Mutations in a nanobody directed at archaeal ribosomal protein eL33

The target, the archaeal large ribosomal subunit protein eL33: MKGIILNYARGKHNQRNHHMLIEIEGVKSREEASRFIGRKVIWKSKTGKKIMGKIVKPHGEKGVVRARFDIGLPGQALGDEVLIR

The starting binder, a nanobody (VHH): EVQLVESGGGLVQPGGSLRLSCAASGFTFSDYIMSWVRQAPGKGLEWVSYIGGYSGITNYADSVKGRFTISRDNSKNTLYLQMNSLRAEDTASYYCARKSFSSGDFDVWGQGTLVTVSS

The predicted pose of the binder on its target:
Amino acid sequence: MKGIILNYARGKHNQRNHHMLIEIEGVKSREEASRFIGRKVIWKSKTGKKIMGKIVKPHGEKGVVRARFDIGLPGQALGDEVLIR
Amino acid sequence: EVQLVESGGGLVQPGGSLRLSCAASGFTFSDYIMSWVRQAPGKGLEWVSYIGGYSGITNYADSVKGRFTISRDNSKNTLYLQMNSLRAEDTASYYCARKSFSSGDFDVWGQGTLVTVSS
Repeated sequence: MKGIILNYARGKHNQRNHHMLIEIEGVKSREEASRFIGRKVIWKSKTGKKIMGKIVKPHGEKGVVRARFDIGLPGQALGDEVLIR
Repeated sequence: EVQLVESGGGLVQPGGSLRLSCAASGFTFSDYIMSWVRQAPGKGLEWVSYIGGYSGITNYADSVKGRFTISRDNSKNTLYLQMNSLRAEDTASYYCARKSFSSGDFDVWGQGTLVTVSS
């Protein structure tokens, strides 16, 4: 399953860019997005390093999820693909 | 056939405004993240903005934040870019592009529309 990182999740809980908003391919509603809570997400850098995270909750009504990554993601991750397991 | 067609470019004075449109056909528009990318004369491609398919979540290049607004109307299969407070350095061909979930790259491009900002 693939997704695209859209932006940082805004708020006091994201001081080091650990929380990201992800649009998941083929997921169009909050109900569908809720089924992904607890799944792992993987972003791979250009050098092949992997940063792991987990889907924590739906964001909004339209198939976007909030994921918390173990390490804050760099700006180059914006607009990039992620693998969802 | 998958197709993107830009319109709305033209000549505008510094400080002016212009609205670009991109008509999409041949695919389910609302399923895709859409983007604007520009190319100034003699320069490389510069990403400008993208907008989520259903979500409407946006992101902007620092060079255009606060001046440009990306939007879409999924019922009309149309992507928009409202450009305000235009500057000479905004002079470029503006391309509409579709983002691929498979690669994260742009897999469909329009032919572009020229924006010239000149006194």

The site lay mostly on the target's strands. Its I4, L6, L21 and V64 offered a hydrophobic surface, accompanied by polar N7 and the charged K2, E23 and E81, while its loops supplied E25, K28 and K62. Numbering is sequential along each chain and follows no antibody scheme. All structures and binding outcomes here were predicted from computer models of the complex, and none was measured.

At the start, the binder's I33 in CDR1, Y50 and I57 in CDR2, and K99 and F101 in CDR3 covered the hydrophobic surface. The backbones of binder G53, T58, S102 and S103 formed hydrogen bonds to target E23, N7, K2 and E81, respectively. Each variant was made from the best design so far, called the template, and compared with it.

G104→M, in CDR3, appeared strongly detrimental to predicted binding. The glycine had only grazed target I4, G79 and E81, whereas the methionine rested against target D80 and E81. Elsewhere, binder Y54 gained contact with target E23 but lost its hydrogen bond to target K28, and binder K99 no longer packed against target G79. These scattered changes suggested that making room for a long side chain disturbed both CDR2 and CDR3. The starting design remained the template.

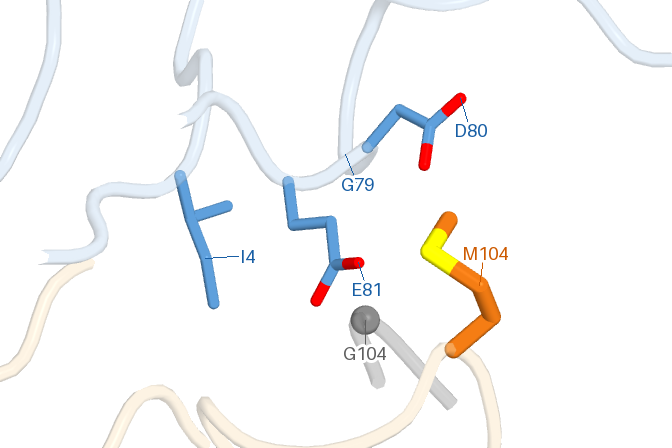
G104→M beside target I4, G79, D80 and E81, with the old side chain in gray, the new one in orange and target residues in blue. These views use one predicted model apiece and draw its polar contacts as dashes; the text counts only contacts that most of the models share.

Y50→H, in CDR2, was modelled to bind better than the template. The tyrosine had lain against target L6 and G79 and formed hydrogen bonds to the backbone of both. Histidine kept both interactions with L6 and gave up those with G79, while the backbone of binder G104 gained a hydrogen bond to target E81. The smaller ring, still able to pack and form a hydrogen bond, may have let CDR3 settle more favorably on the target. H50 was carried forward.

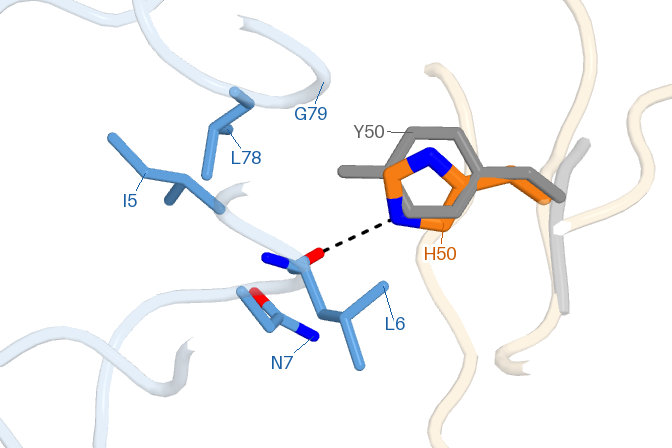
Y50→H with target I5, L6, N7, L78 and G79.

G53→R, Y54→L and K99→I together gave what was likely a far poorer binder than the template, by prediction. Beforehand, the G53 backbone had bonded to target E23, Y54 had packed and hydrogen-bonded with target K28, and K99 had touched target I4 while bonding to the backbone of target G79. The variant could not be placed reliably, so its contacts were unknown. Leucine and isoleucine cannot make side-chain hydrogen bonds, and arginine needs far more room than glycine, but the loss could not be assigned to any one mutation. None was kept.

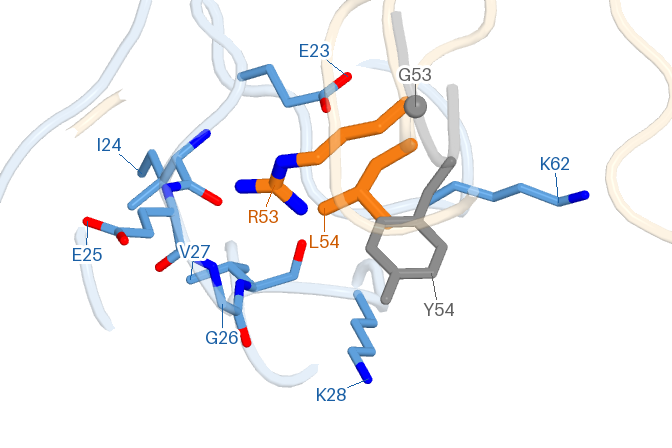
G53→R and Y54→L, overlaid on the template's pose, with target E23, I24, E25, G26, V27, K28 and K62.

Next came T58→L, in CDR2, which greatly worsened computed binding. The threonine had bonded to target N7 through its backbone, and the leucine variant had no dependable binding position. Leucine has the same backbone groups, so that contact alone did not explain the result. One possibility was that the larger, nonpolar side chain suited this stretch of the binder poorly. T58 stayed.

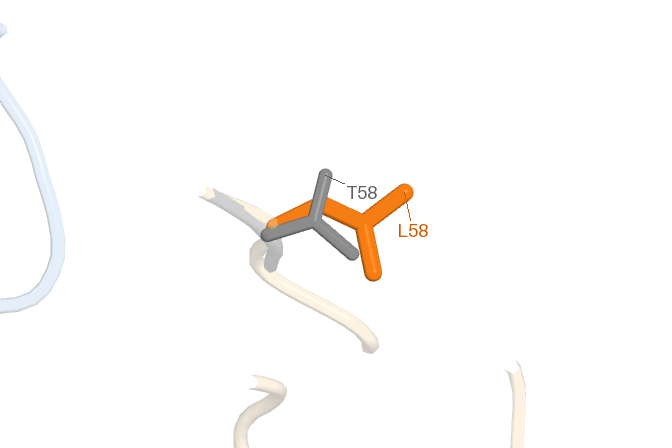
T58→L, overlaid on the template's pose, with no target residue near enough to draw.

S55→K, compared with the template, was predicted to reduce affinity sharply. The serine, in CDR2, had formed a hydrogen bond to target E23. With lysine, the binder adopted a different pose, in which the new side chain merely brushed target G75 and Q76. A lysine near a glutamate might seem to promise a salt bridge, but it was probably too long to stand in for a short hydroxyl contact. The mutation was dropped.

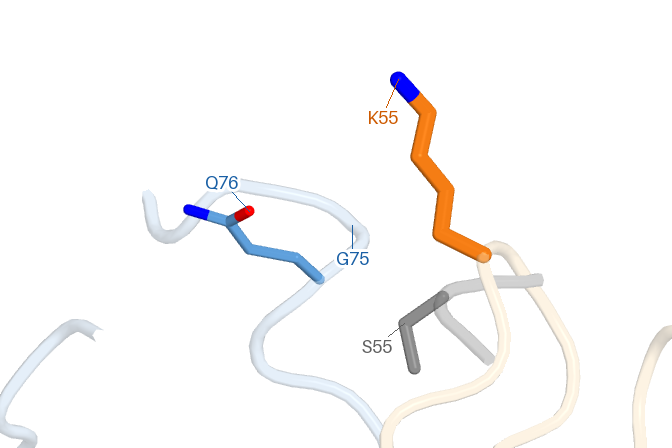
S55→K with target G75 and Q76, the template overlaid on the variant's pose.

For the G52→V variant, binding was expected to be much weaker than the template's. This CDR2 glycine had been in marginal contact with target L6 and E23, and with valine no convincing arrangement of the complex emerged. A branched side chain may have been too bulky so close to the target, or may have restricted a backbone shape that glycine allowed. The template was unchanged.

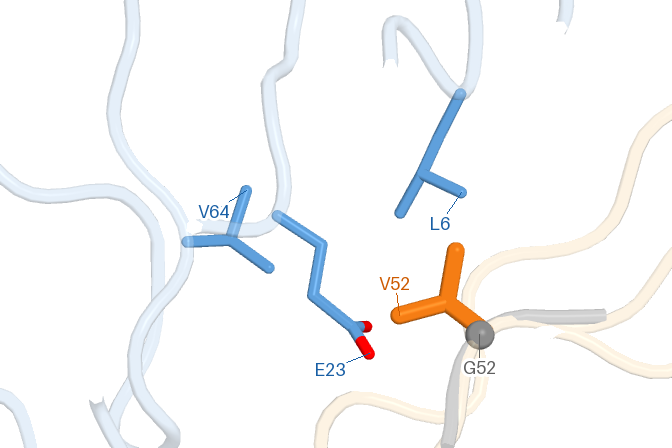
G52→V, overlaid on the template's pose, with target L6, E23 and V64.

S100→W, in CDR3, appeared highly damaging to modelled binding. The serine had made only glancing contact with target I4, and the variant's position on the target was uncertain. No lost contact accounted for so large an effect. Position 100 sat between binder K99 and F101, both of which lay on target I4, so a large indole ring may have distorted the loop that presented them. Serine was retained.

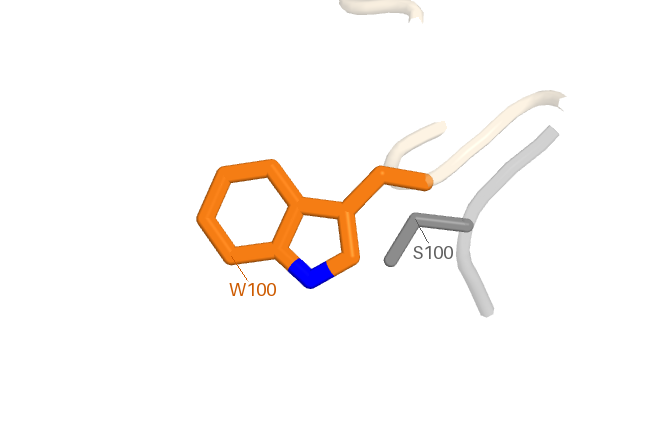
S100→W, overlaid on the template's pose, with no target residue within drawing distance.

D31→S and I33→V in CDR1, with S102→E in CDR3, were predicted to bind better than the template. Binder position 31 lost its salt bridge to target K28 and was left just grazing target E23. The shorter V33 stayed on target I4 and L6 but no longer reached E23. E102 preserved the backbone hydrogen bond to target K2, although its negative charge came close to that of target E25. Binder F101 also exchanged contact with target E23 for contact with K2.

The contacts did not readily explain the gain, since a lost salt bridge and neighboring like charges would usually count against a design. A better fit on the hydrophobic surface or attraction to target K2 may have compensated, but no variant separated the three mutations. All three entered the template.

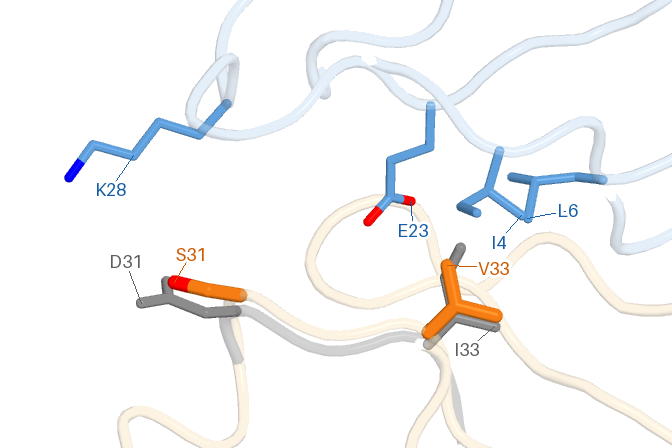
I33→V and D31→S with target I4, L6, E23 and K28.

G52→A, Y54→L and G104→P made a binder predicted to be far poorer than the template. A52 now packed against target L6, which the glycine had scarcely reached, and L54 touched target K62 as well as the tyrosine's partner, K28. Proline has no backbone NH, and the hydrogen bond from position 104 to target E81 disappeared. Binder V33 also lost its contact with target L6, and binder S55 and E102 lost their hydrogen bonds to target E23 and K2. The added packing apparently did not offset these losses, though the mutations could not be judged individually. All were discarded.

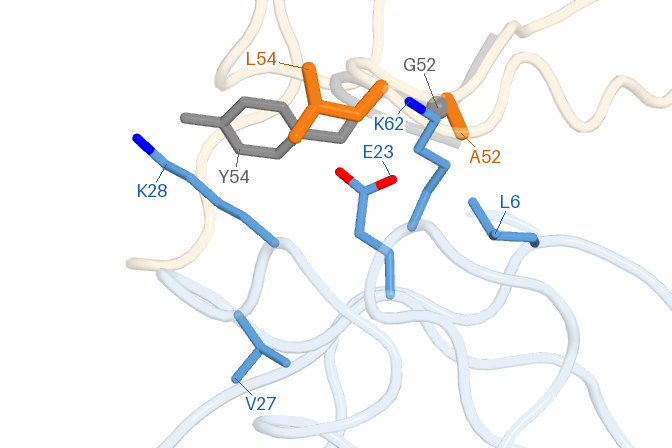
Y54→L and G52→A with target L6, E23, V27, K28 and K62.

Then came G53→E, which severely worsened predicted binding. The glycine backbone had formed a hydrogen bond to target E23, and the variant yielded no trustworthy pose. Glutamate would bring a negative charge toward that acidic residue, but added bulk or lost backbone freedom could equally have been responsible. The earlier variant containing an oppositely charged R53 had also fared badly, albeit with other mutations present. G53 was kept.

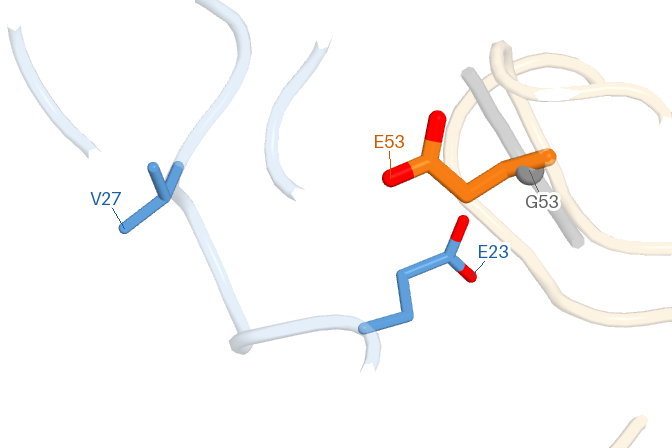
G53→E with target E23 and V27.

F101→L, relative to the template, was predicted to lower affinity greatly. The phenylalanine, in CDR3, had spread across target K2, G3, I4 and E25, while the leucine variant could not be positioned with confidence. Leucine is also hydrophobic, which suggested that this surface needed the breadth and flatness of the aromatic ring. Such a ring can lie close over a glycine like target G3, where no side chain intervenes. F101 remained.

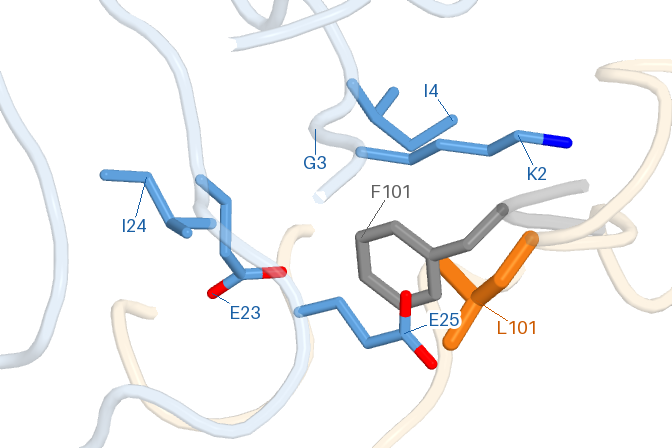
F101→L with target K2, G3, I4, E23, I24 and E25.

For K99→T, the expected binding was far weaker than the template's. This CDR3 lysine had lain along target I4 and G79 and hydrogen-bonded to the G79 backbone. No reliable contacts could be read for threonine. Lysine combines a long hydrocarbon stem with a hydrogen-bond donor at its tip, and threonine was probably too short to do both jobs. The template kept K99.

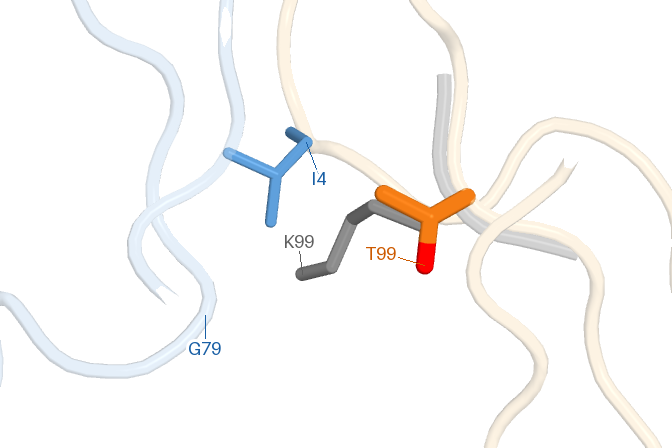
K99→T, overlaid on the template's pose, with target I4 and G79.

G104→V appeared very harmful to computed binding. The glycine's backbone hydrogen bond to target E81 was lost, and valine found no consistent contact in its place. Nearby, binder E102 lost its backbone bond to target K2. Taken with the methionine variant and the one containing proline, this suggested that CDR3 relied on glycine's small size or flexibility to bring its backbone against the target. Valine was not adopted.

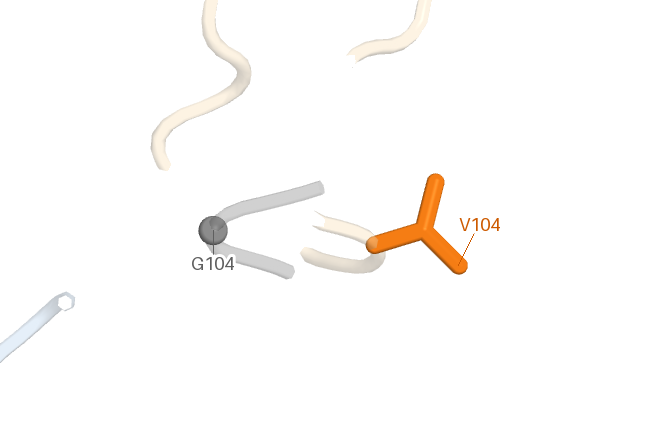
G104→V, with the template overlaid on the variant's pose and no target residue close enough to show.

Y54→R, in CDR2, was computed to bind better than the template. Like the tyrosine, arginine rested against target K28, although this now brought two positive charges together. Binder F101 regained its contact with target E23. The local contacts left the gain largely unexplained. Arginine's flexible stem may have preserved the packing while the target's acidic E23 and E25 offset the repulsion, but no salt bridge to either was seen. R54 was carried forward.

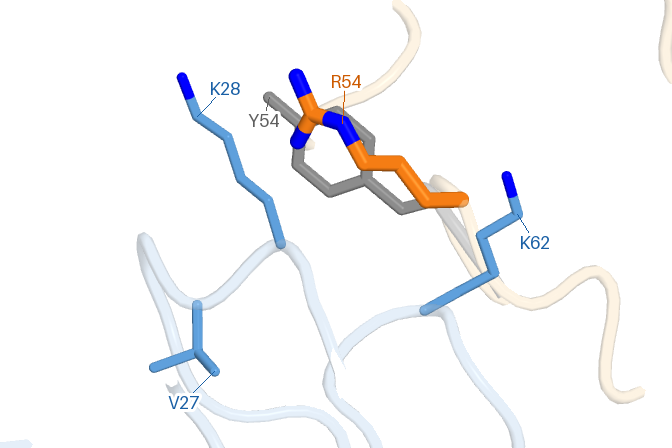
Y54→R with target V27, K28 and K62.

T58→D gave a binder predicted to be about on par with the template. Aspartate kept the backbone hydrogen bond to target N7. Elsewhere, binder R54 gained contact with target K62, and binder S55 lost its hydrogen bond to target E23. Set beside the leucine result, this suggested that position 58 accepted a small polar side chain, with the backbone making the actual contact. With no clear gain, the template retained threonine.

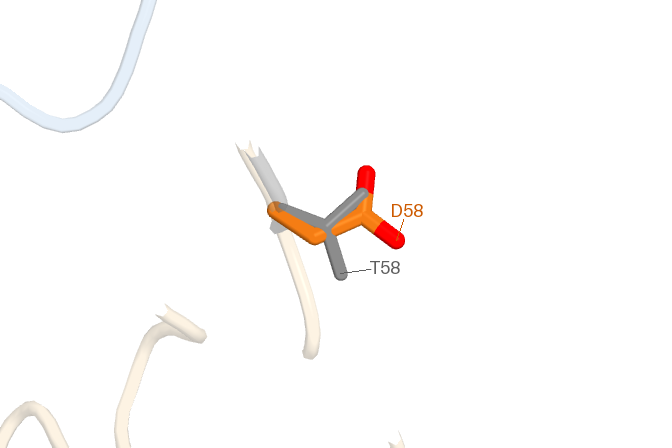
T58→D, with no target residue near enough to draw.

H50→Y, G53→A and S103→G came together and greatly worsened modelled binding. In the template, H50 had packed and hydrogen-bonded with target L6, the G53 backbone had bonded to target E23, and S103 had by then only skimmed target E81. The variant had no well-defined placement. Tyrosine at 50 had already ranked below histidine, and every variant replacing G53 had done badly, so either could have contributed, as could a looser CDR3 with an extra glycine. None of the three was kept.

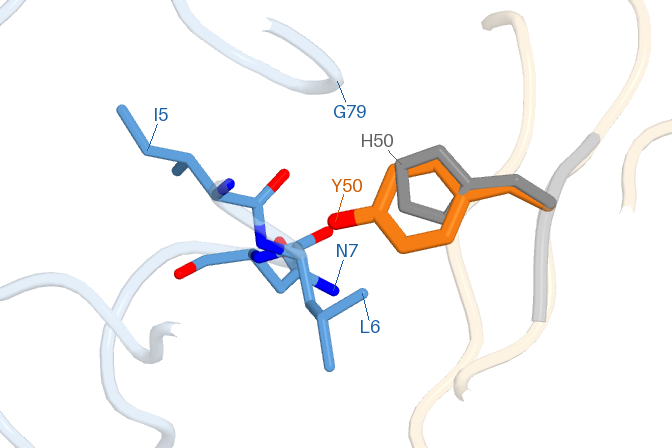
H50→Y, overlaid on the template's pose, with target I5, L6, N7 and G79.

The best design overall carried D31→S, I33→V, Y50→H, Y54→R and S102→E. It was predicted to bind far better than the starting nanobody, and its interface was modelled with confidence. In that model, binder E102 also formed a salt bridge with target K2, and binder N59 rested against target N7.

Its sequence: EVQLVESGGGLVQPGGSLRLSCAASGFTFSSYVMSWVRQAPGKGLEWVSHIGGRSGITNYADSVKGRFTISRDNSKNTLYLQMNSLRAEDTASYYCARKSFESGDFDVWGQGTLVTVSS

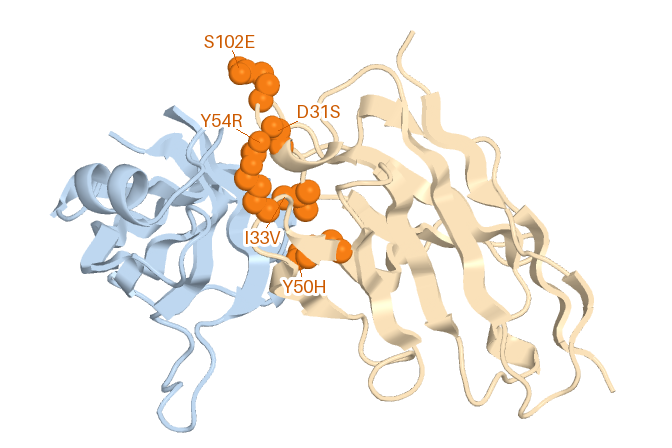
The whole final complex, with the target in pale blue, the binder in pale orange and the side chains that differ from the start as orange spheres.

The predictions favored a binder that covered the target's hydrophobic strands with closely fitting side chains. These were a compact aliphatic residue at 33 on target I4 and L6, histidine in preference to tyrosine at 50 on target L6, and the isoleucine at 57, never varied, on target L6, L21 and V64. In CDR3, they favored a long hydrogen-bond donor at 99 reaching target G79 and an aromatic ring at 101 across target K2, G3 and I4.

Around that core, the favored design held target E23, N7 and K2 through the backbones of binder positions 53, 58 and 102, with small polar side chains at 55 and 58. Arginine was preferred to tyrosine at 54, while S31, V33 and E102 were supported only as a set. The predictions argued against replacing the binder's glycines at 52, 53 and 104, putting large side chains at 55, 58 or 100, and shortening K99 or F101.